# Changing a nanobody's interface with a Rhizobium/Agrobacterium integrase

The target is an integrase from the Rhizobium/Agrobacterium group, possibly a single domain of it: MSRLAKLEKAWVKASAEERLLFLKRVATQDVDLWSAIDPDRQQLIADGRYLLPSTVTRIERIMAKRSIRPDEVTAEIGFPGEGKTLIRALAKGASLRLAMVKALDAWLKRQALRGS

The starting nanobody is: QVQLQESGGGLVAAGGSLRLSCAASGNIGAFGSLGWYRQAPGKERELVASINYEDSTNYADSVKGRFTISRDNAKNTVYLAMASLKPEDTAVYYCAASTSYRRSRGPLRPEYVDYWGQGTQVTVSS

Predicted structure:
Amino acid sequence: MSRLAKLEKAWVKASAEERLLFLKRVATQDVDLWSAIDPDRQQLIADGRYLLPSTVTRIERIMAKRSIRPDEVTAEIGFPGEGKTLIRALAKGASLRLAMVKALDAWLKRQALRGS
Amino acid sequence: QVQLQESGGGLVAAGGSLRLSCAASGNIGAFGSLGWYRQAPGKERELVASINYEDSTNYADSVKGRFTISRDNAKNTVYLAMASLKPEDTAVYYCAASTSYRRSRGPLRPEYVDYWGQGTQVTVSS
Repeated sequence: MSRLAKLEKAWVKASAEERLLFLKRVATQDVDLWSAIDPDRQQLIADGRYLLPSTVTRIERIMAKRSIRPDEVTAEIGFPGEGKTLIRALAKGASLRLAMVKALDAWLKRQALRGS
Repeated sequence: QVQLQESGGGLVAAGGSLRLSCAASGNIGAFGSLGWYRQAPGKERELVASINYEDSTNYADSVKGRFTISRDNAKNTVYLAMASLKPEDTAVYYCAASTSYRRSRGPLRPEYVDYWGQGTQVTVSS
């Protein structure tokens, strides 16, 4: 029996509570996988100029995984020299320019593909 | 995966000094907070010191004035300078890192630690 078949069998047998707990653990440990599951579904990363808390966590995890600093993130998204601006948004919930939010959204989608 | 490796532990006489180092396999500038915990036999793990992305520091009351946390982003290393060591400081010391910037105000809480080192033994003899 393949590993996928074993996973599917366990899922079918699992209670609703076990399924929920499993999904919460997977979602916290593999954000890039979640982004890849339904690439056609839009996911809001911000409320206007303000990043959602889940988006903040995603960016922080990517920075750690890739060993990159906030100023490297802003350089990758076309806003070099804006590292402190990103830090304030991550640490204090400060607003970002809408163009920067849009660029971060595109960047996050690219990071999901890097994990595959 | 980020890995943290402690060094600099050992046996030292009371009143002596040690400096612990924590080398990260990744860039320590990518973390909101870094810190040192310790655990003595039969005791709970406790925060010793933490430092955030703005170099704001926090210390346990039991080590204030004797221990100093610092970091060197160019060397990708976090340090704990320990002076005036006491037998009560005997413990395994663990390096810890948190990715969270928004939860980096105040002491590094253990539930926010994303990466732990394997630990280094510090033994202070009387």

The site includes the target's helical residues Glu60, Met63, Ala64, Ile87, Leu90 and Ala91, and a loop carrying Ser67 and Arg69. The nanobody meets it with three loops, CDR1, CDR2 and CDR3. Numbering is sequential along each chain. All structures and outcomes are computed, and none is measured experimentally.

## Tyr101→Trp + Arg105→Asn

In CDR3, Tyr101 lies against target Glu60, Met63, Ile87, Leu90 and Ala91, and its backbone hydrogen-bonds to Glu60. Binder Arg105 has no stable contact.

The pair gives a large predicted gain and becomes the running best. Trp101 keeps tyrosine's contacts and adds target Pro70, while Asn105 hydrogen-bonds to the backbone of target Ala91. Binder Glu54 also gains a salt bridge to target Lys92, and binder Arg102 a backbone hydrogen bond to Glu60. The larger ring probably fills this mostly nonpolar patch better, although either change could contribute.

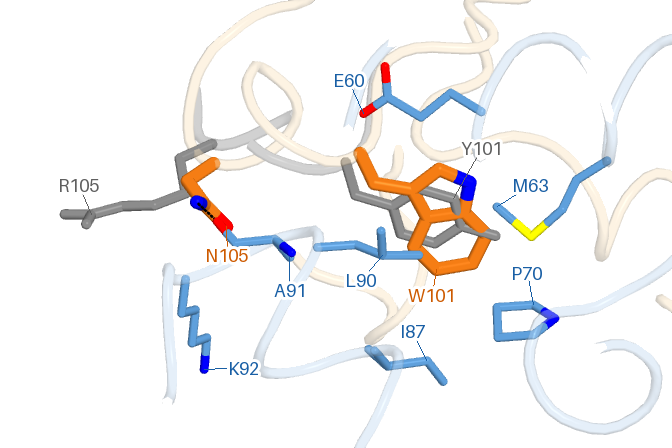
Tyr101→Trp + Arg105→Asn, with old side chains gray, new ones orange, and target residues including Glu60, Pro70 and Ala91 blue. Each close-up shows one of several predicted models, with close polar atoms joined by dashes; only those that persist from model to model count as bonds in the text.

## Gly26→Ser + Trp101→Met

Gly26 in CDR1 grazes target Ser67, while Trp101 covers the nonpolar patch.

This variant scores far below the running best, and its placement on the target is uncertain. Flexible methionine may be a poor substitute for a broad ring, though Ser26 could also be responsible.

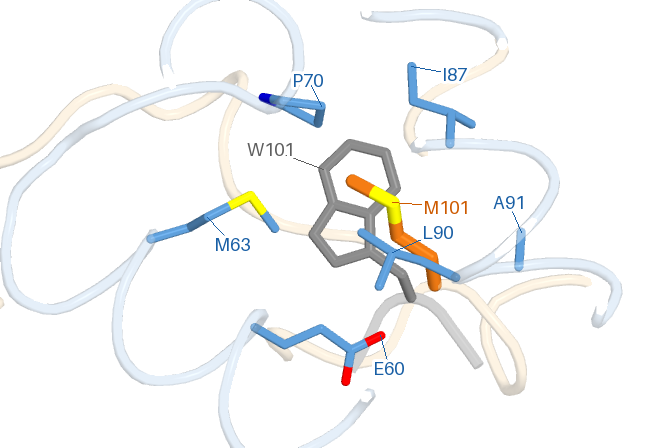
Trp101→Met beside target Met63, Pro70, Ile87 and Leu90.

## Thr99→Arg + Trp101→Gln

Thr99 in CDR3 rests on target Ala64, next to the patch under Trp101.

The predicted effect is strongly negative, and no reliable binding arrangement emerges. Polar glutamine plausibly suits the patch poorly, and Arg99 might bring positive charge too near target Arg61.

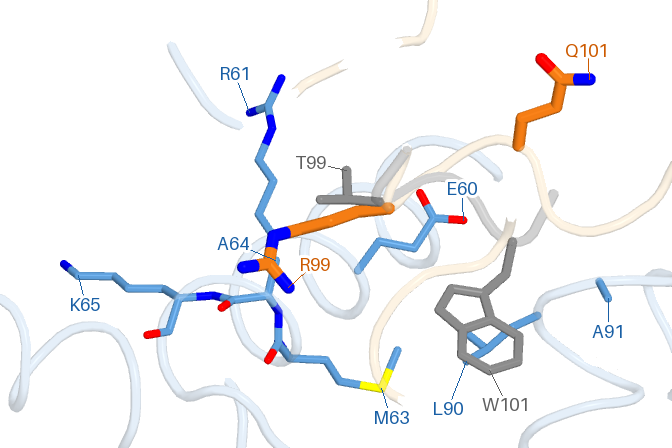
Thr99→Arg + Trp101→Gln overlaid on the earlier design's pose, with target Arg61, Met63 and Ala64.

## Ala30→Tyr + Thr99→Tyr

Two small binder residues become aromatic: Ala30, which touches target Ser67, and Thr99, which touches target Ala64.

The result is a large predicted loss. The complex cannot be modelled with confidence, so crowding by one or both rings is only a possible explanation.

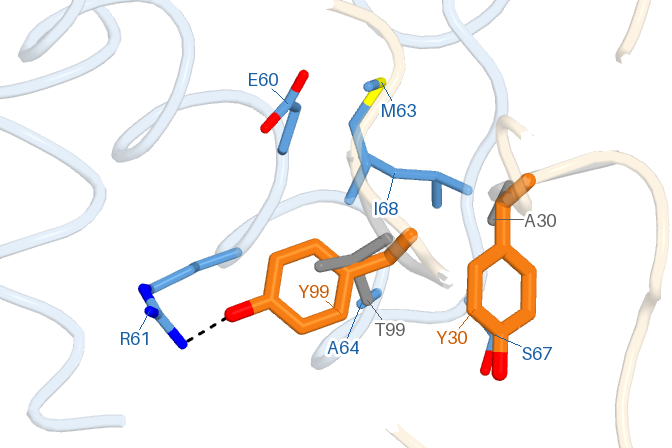
Ala30→Tyr + Thr99→Tyr near target Ala64, Ser67 and Ile68.

## Tyr53→Val + Ser100→Phe

Tyr53 in CDR2 leans on target Ile87 and Ala91, and Ser100 in CDR3 brushes target Glu60.

The variant greatly underperforms in silico and finds no dependable position. Valine may be too short to replace tyrosine's packing, or phenylalanine too bulky beside Glu60.

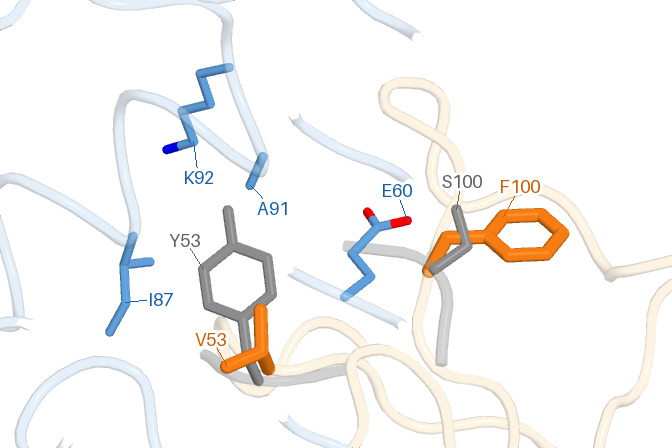
Tyr53→Val + Ser100→Phe overlaid on the earlier design's pose, with target Glu60, Ile87 and Ala91.

## Ala30→Gly + Tyr53→Asn

Binder Ala30 meets target Ser67, and binder Tyr53 covers target Ile87 and Ala91.

Shrinking both is predicted to impair binding severely, leaving the interface unresolved. Each change removes nonpolar surface, and glycine may also loosen CDR1.

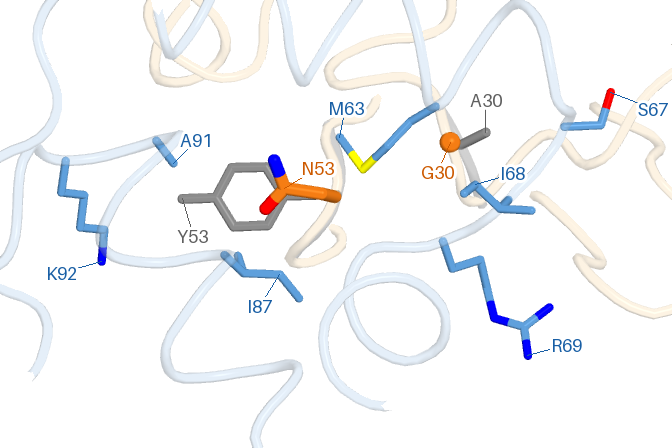
Ala30→Gly + Tyr53→Asn with target Ser67, Ile87 and Ala91.

## Tyr53→Gly + Thr99→Leu

This variant removes the binder's ring over target Ile87 and Ala91 and enlarges its residue on target Ala64.

It scores below the running best. Leu99 still touches Ala64, but Gly53 hardly reaches Ile87, and binder Asn105 loses its hydrogen bond. New contacts, including a salt bridge from binder Glu54 to target Arg88, do not compensate. Lost tyrosine packing is a likely cause, though it is not tested alone.

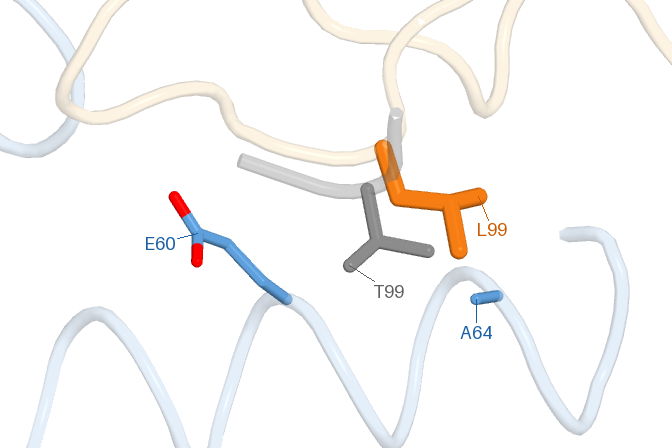
Thr99→Leu beside target Glu60 and Ala64.

## Tyr112→Asp + Val113→Ala

Neither Tyr112 nor Val113, both in CDR3, makes lasting contact with the target.

The pair is predicted to improve binding and is carried forward in the running best. The new residues make no stable contact either, so the contacts do not explain the gain. An effect on loop shape or overall charge is possible.

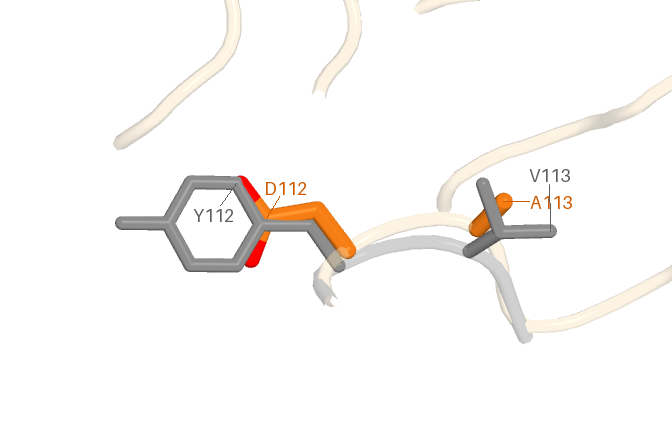
Tyr112→Asp + Val113→Ala, with no target residue near enough to draw.

## Tyr53→Met + Trp101→Leu

The binder's Tyr53 and Trp101 share target Ile87 and Ala91, with Trp101 extending across the rest of the patch.

Replacing them brings a large predicted loss and no trustworthy model of the complex. Both replacements are hydrophobic, which suggests that this surface needs ring size or shape as well as nonpolar character.

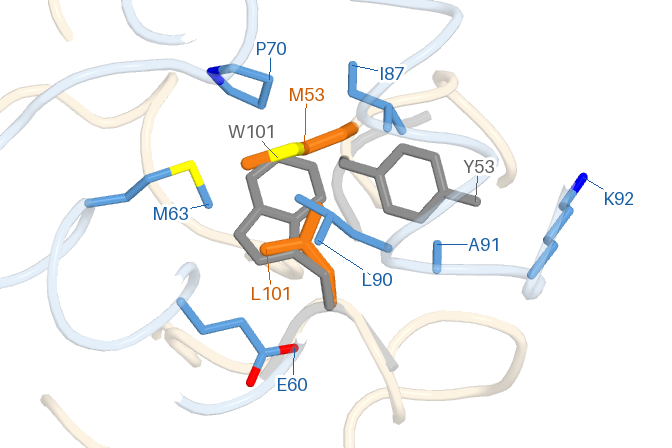
Tyr53→Met + Trp101→Leu with target Met63, Pro70, Ile87 and Ala91.

## Asn27→Asp + Arg102→Ala

Asn27 in CDR1 touches target Ser67 and Arg69, with a backbone hydrogen bond to Ser67. Binder Arg102 bonds through its backbone to target Glu60.

The predicted effect is about neutral, and the running best stays. Asp27 forms a salt bridge with Arg69 but sits near the target's negative Glu72, so attraction and repulsion may cancel. Ala102 keeps the bond to Glu60, which needs no arginine side chain.

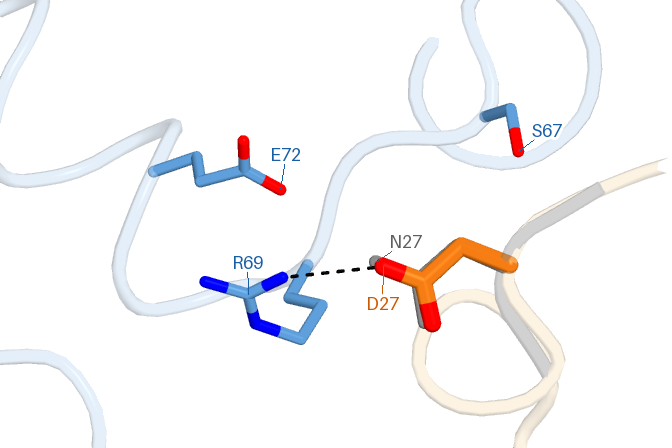
Asn27→Asp among target Ser67, Arg69 and Glu72.

## Thr99→Met + Ala113→Val

Binder Thr99 sits on target Ala64, while Ala113, which lacks a stable contact, returns to its starting identity.

The variant scores roughly level with the running best and is not kept. Met99 reaches target Arg61 as well as Ala64, and Val113 stays unengaged. Added contact need not mean a predicted gain.

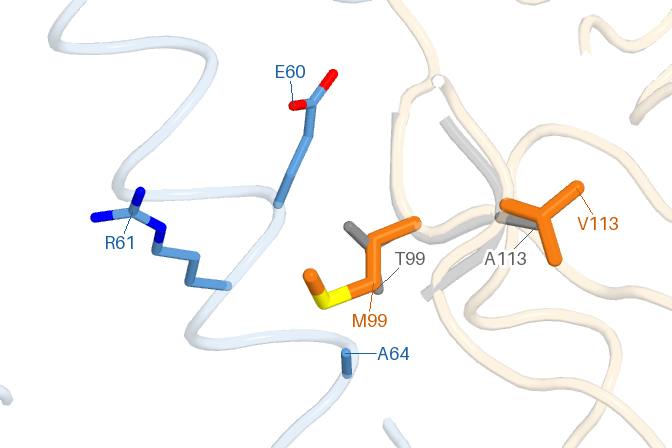
Thr99→Met + Ala113→Val with target Glu60, Arg61 and Ala64.

## Arg102→Lys + Asn105→Phe

In CDR3, the backbone of Arg102 bonds to target Glu60, and Asn105 bonds to the backbone of target Ala91.

This pair underperforms in silico by a wide margin. Both hydrogen bonds disappear: Lys102 only skims target Pro53, Glu60, Leu90 and Ala91, while Phe105 settles against target Lys92. Since even alanine preserves the backbone bond at 102, its loss suggests that one or both changes shift the loop.

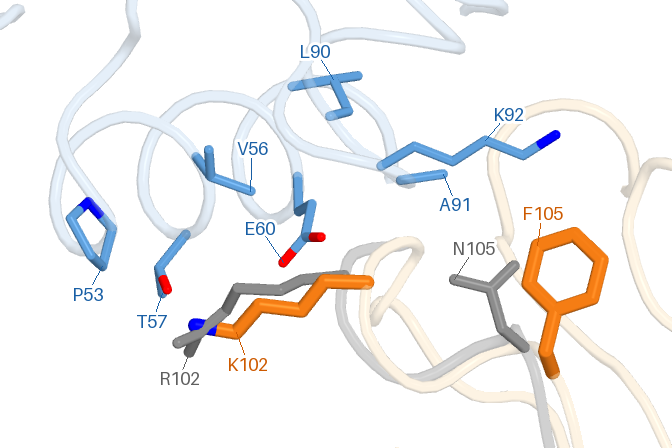
Arg102→Lys + Asn105→Phe with target Glu60, Leu90, Ala91 and Lys92.

## Asn27→Gln + Ser98→Gly

Binder Asn27 lies along target Ser67 and Arg69, whereas Ser98 in CDR3 has no consistent target partner.

The variant outperforms the running best in silico and replaces it. Gln27 keeps the backbone bond to Ser67 and adds hydrogen bonds to target Arg69, Glu72 and the Ser67 backbone. Binder Ala30 gains contact with target Ile68, while Asn105 loses its bond to Ala91. Glutamine's longer, neutral side chain probably suits the mixed charges here, although Gly98 may contribute.

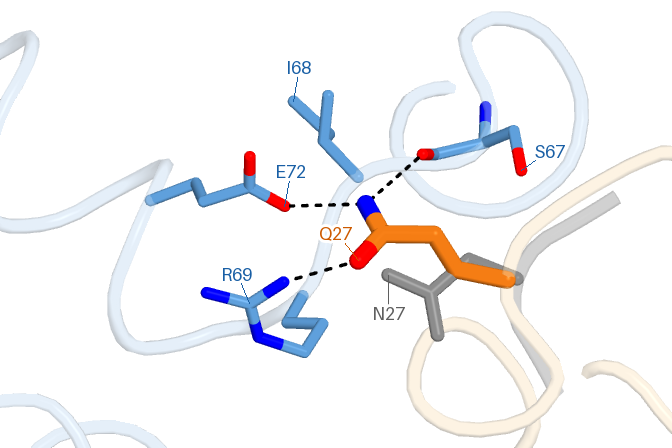
Asn27→Gln with target Ser67, Ile68, Arg69 and Glu72.

## Ser100→Arg + Trp101→Ala

Binder Ser100 lightly touches target Glu60, and Trp101 spans the nonpolar patch.

The changes are predicted to impair binding greatly, and no convincing placement is found. Alanine presumably leaves the patch uncovered, and arginine may be hard to accommodate despite Glu60's opposite charge.

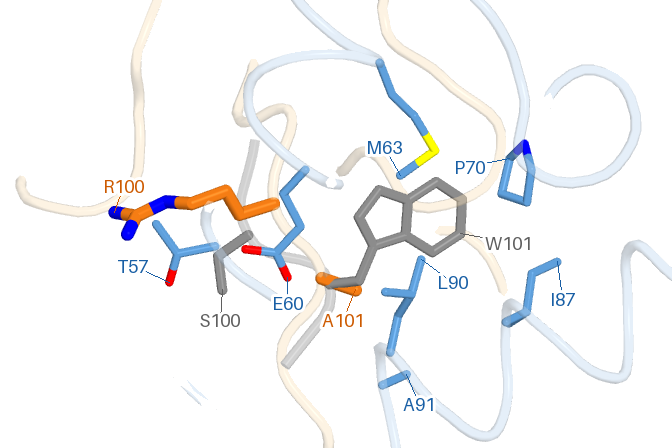
Ser100→Arg + Trp101→Ala overlaid on the earlier design's pose, with target Glu60, Met63 and Ile87.

## Glu54→Asp + Thr99→Met

Glu54 in CDR2 forms a salt bridge with target Lys92, and binder Thr99 contacts target Ala64.

Predicted binding is essentially unchanged, so the running best stands. The shorter Asp54 loses the bridge, Met99 again adds target Arg61, and binder Arg102 gains a hydrogen bond to the backbone of target Leu90. Either the bridge matters little or the new contacts offset its loss.

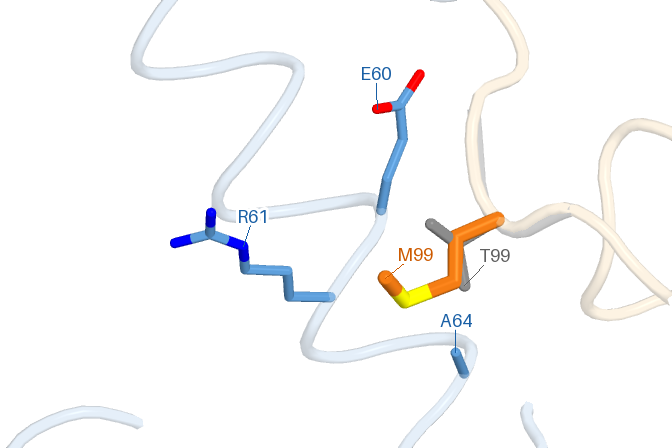
Thr99→Met beside target Glu60, Arg61 and Ala64.

## Gly29→Gln + Asn105→Ile

Gly29 in CDR1 just reaches target Arg69 and Pro70, and binder Asn105 now only grazes target Ala91.

The variant scores far below the running best. Gln29 lies against Arg69, and Ile105 has no stable contact. These small differences do not explain the loss, though CDR1 may depend on glycine's backbone freedom.

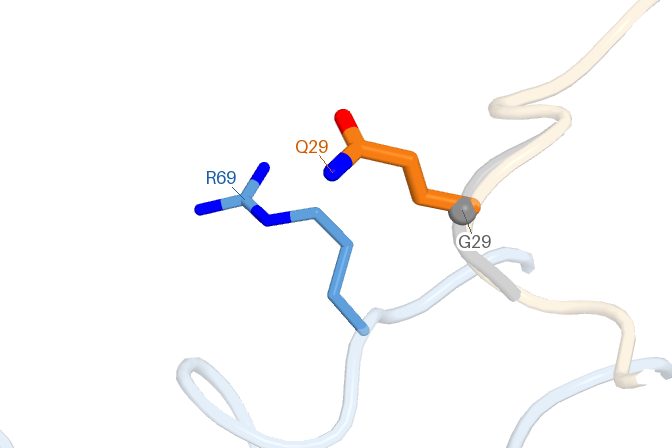
Gly29→Gln beside target Arg69.

## The resulting design

The best design overall carries Asn27→Gln + Ser98→Gly + Tyr101→Trp + Arg105→Asn + Tyr112→Asp + Val113→Ala. It far outperforms the starting nanobody in silico, and its interface is modelled with confidence.

Its sequence is: QVQLQESGGGLVAAGGSLRLSCAASGQIGAFGSLGWYRQAPGKERELVASINYEDSTNYADSVKGRFTISRDNAKNTVYLAMASLKPEDTAVYYCAAGTSWRRSNGPLRPEDADYWGQGTQVTVSS

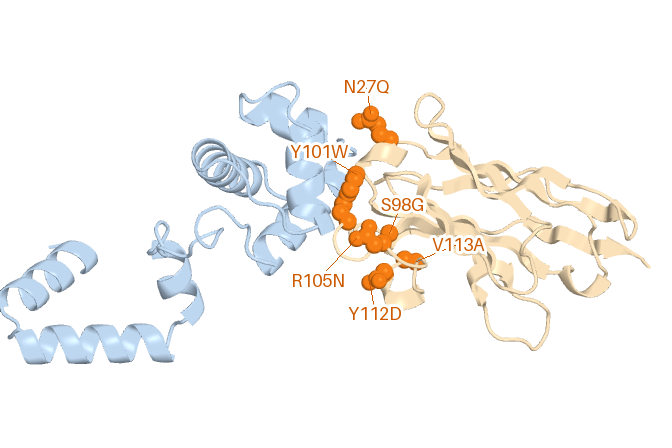
The final complex, with the target pale blue, the binder pale orange, and side chains that differ from the start as orange spheres.

## What this target wants from a binder

The predictions favor aromatic rings on the target's nonpolar surface: Trp101 across Met63, Pro70, Ile87, Leu90 and Ala91, with Tyr53 alongside. They also favor a CDR3 shape that lets the backbone at 101 and 102 hydrogen-bond to target Glu60, and a long, neutral amide at binder position 27 for target Ser67, Arg69 and Glu72.

Binder positions 54, 99 and 102 appear to tolerate aspartate, methionine and alanine respectively, and Asp112 with Ala113 brings a predicted gain without stable contact.

The predictions disfavor nonaromatic residues at binder positions 53 and 101, and variants with bulky residues at 29, 30 or 100, arginine or tyrosine at 99, or hydrophobic residues at 105. Because every variant pairs two changes, each single-position preference remains an inference.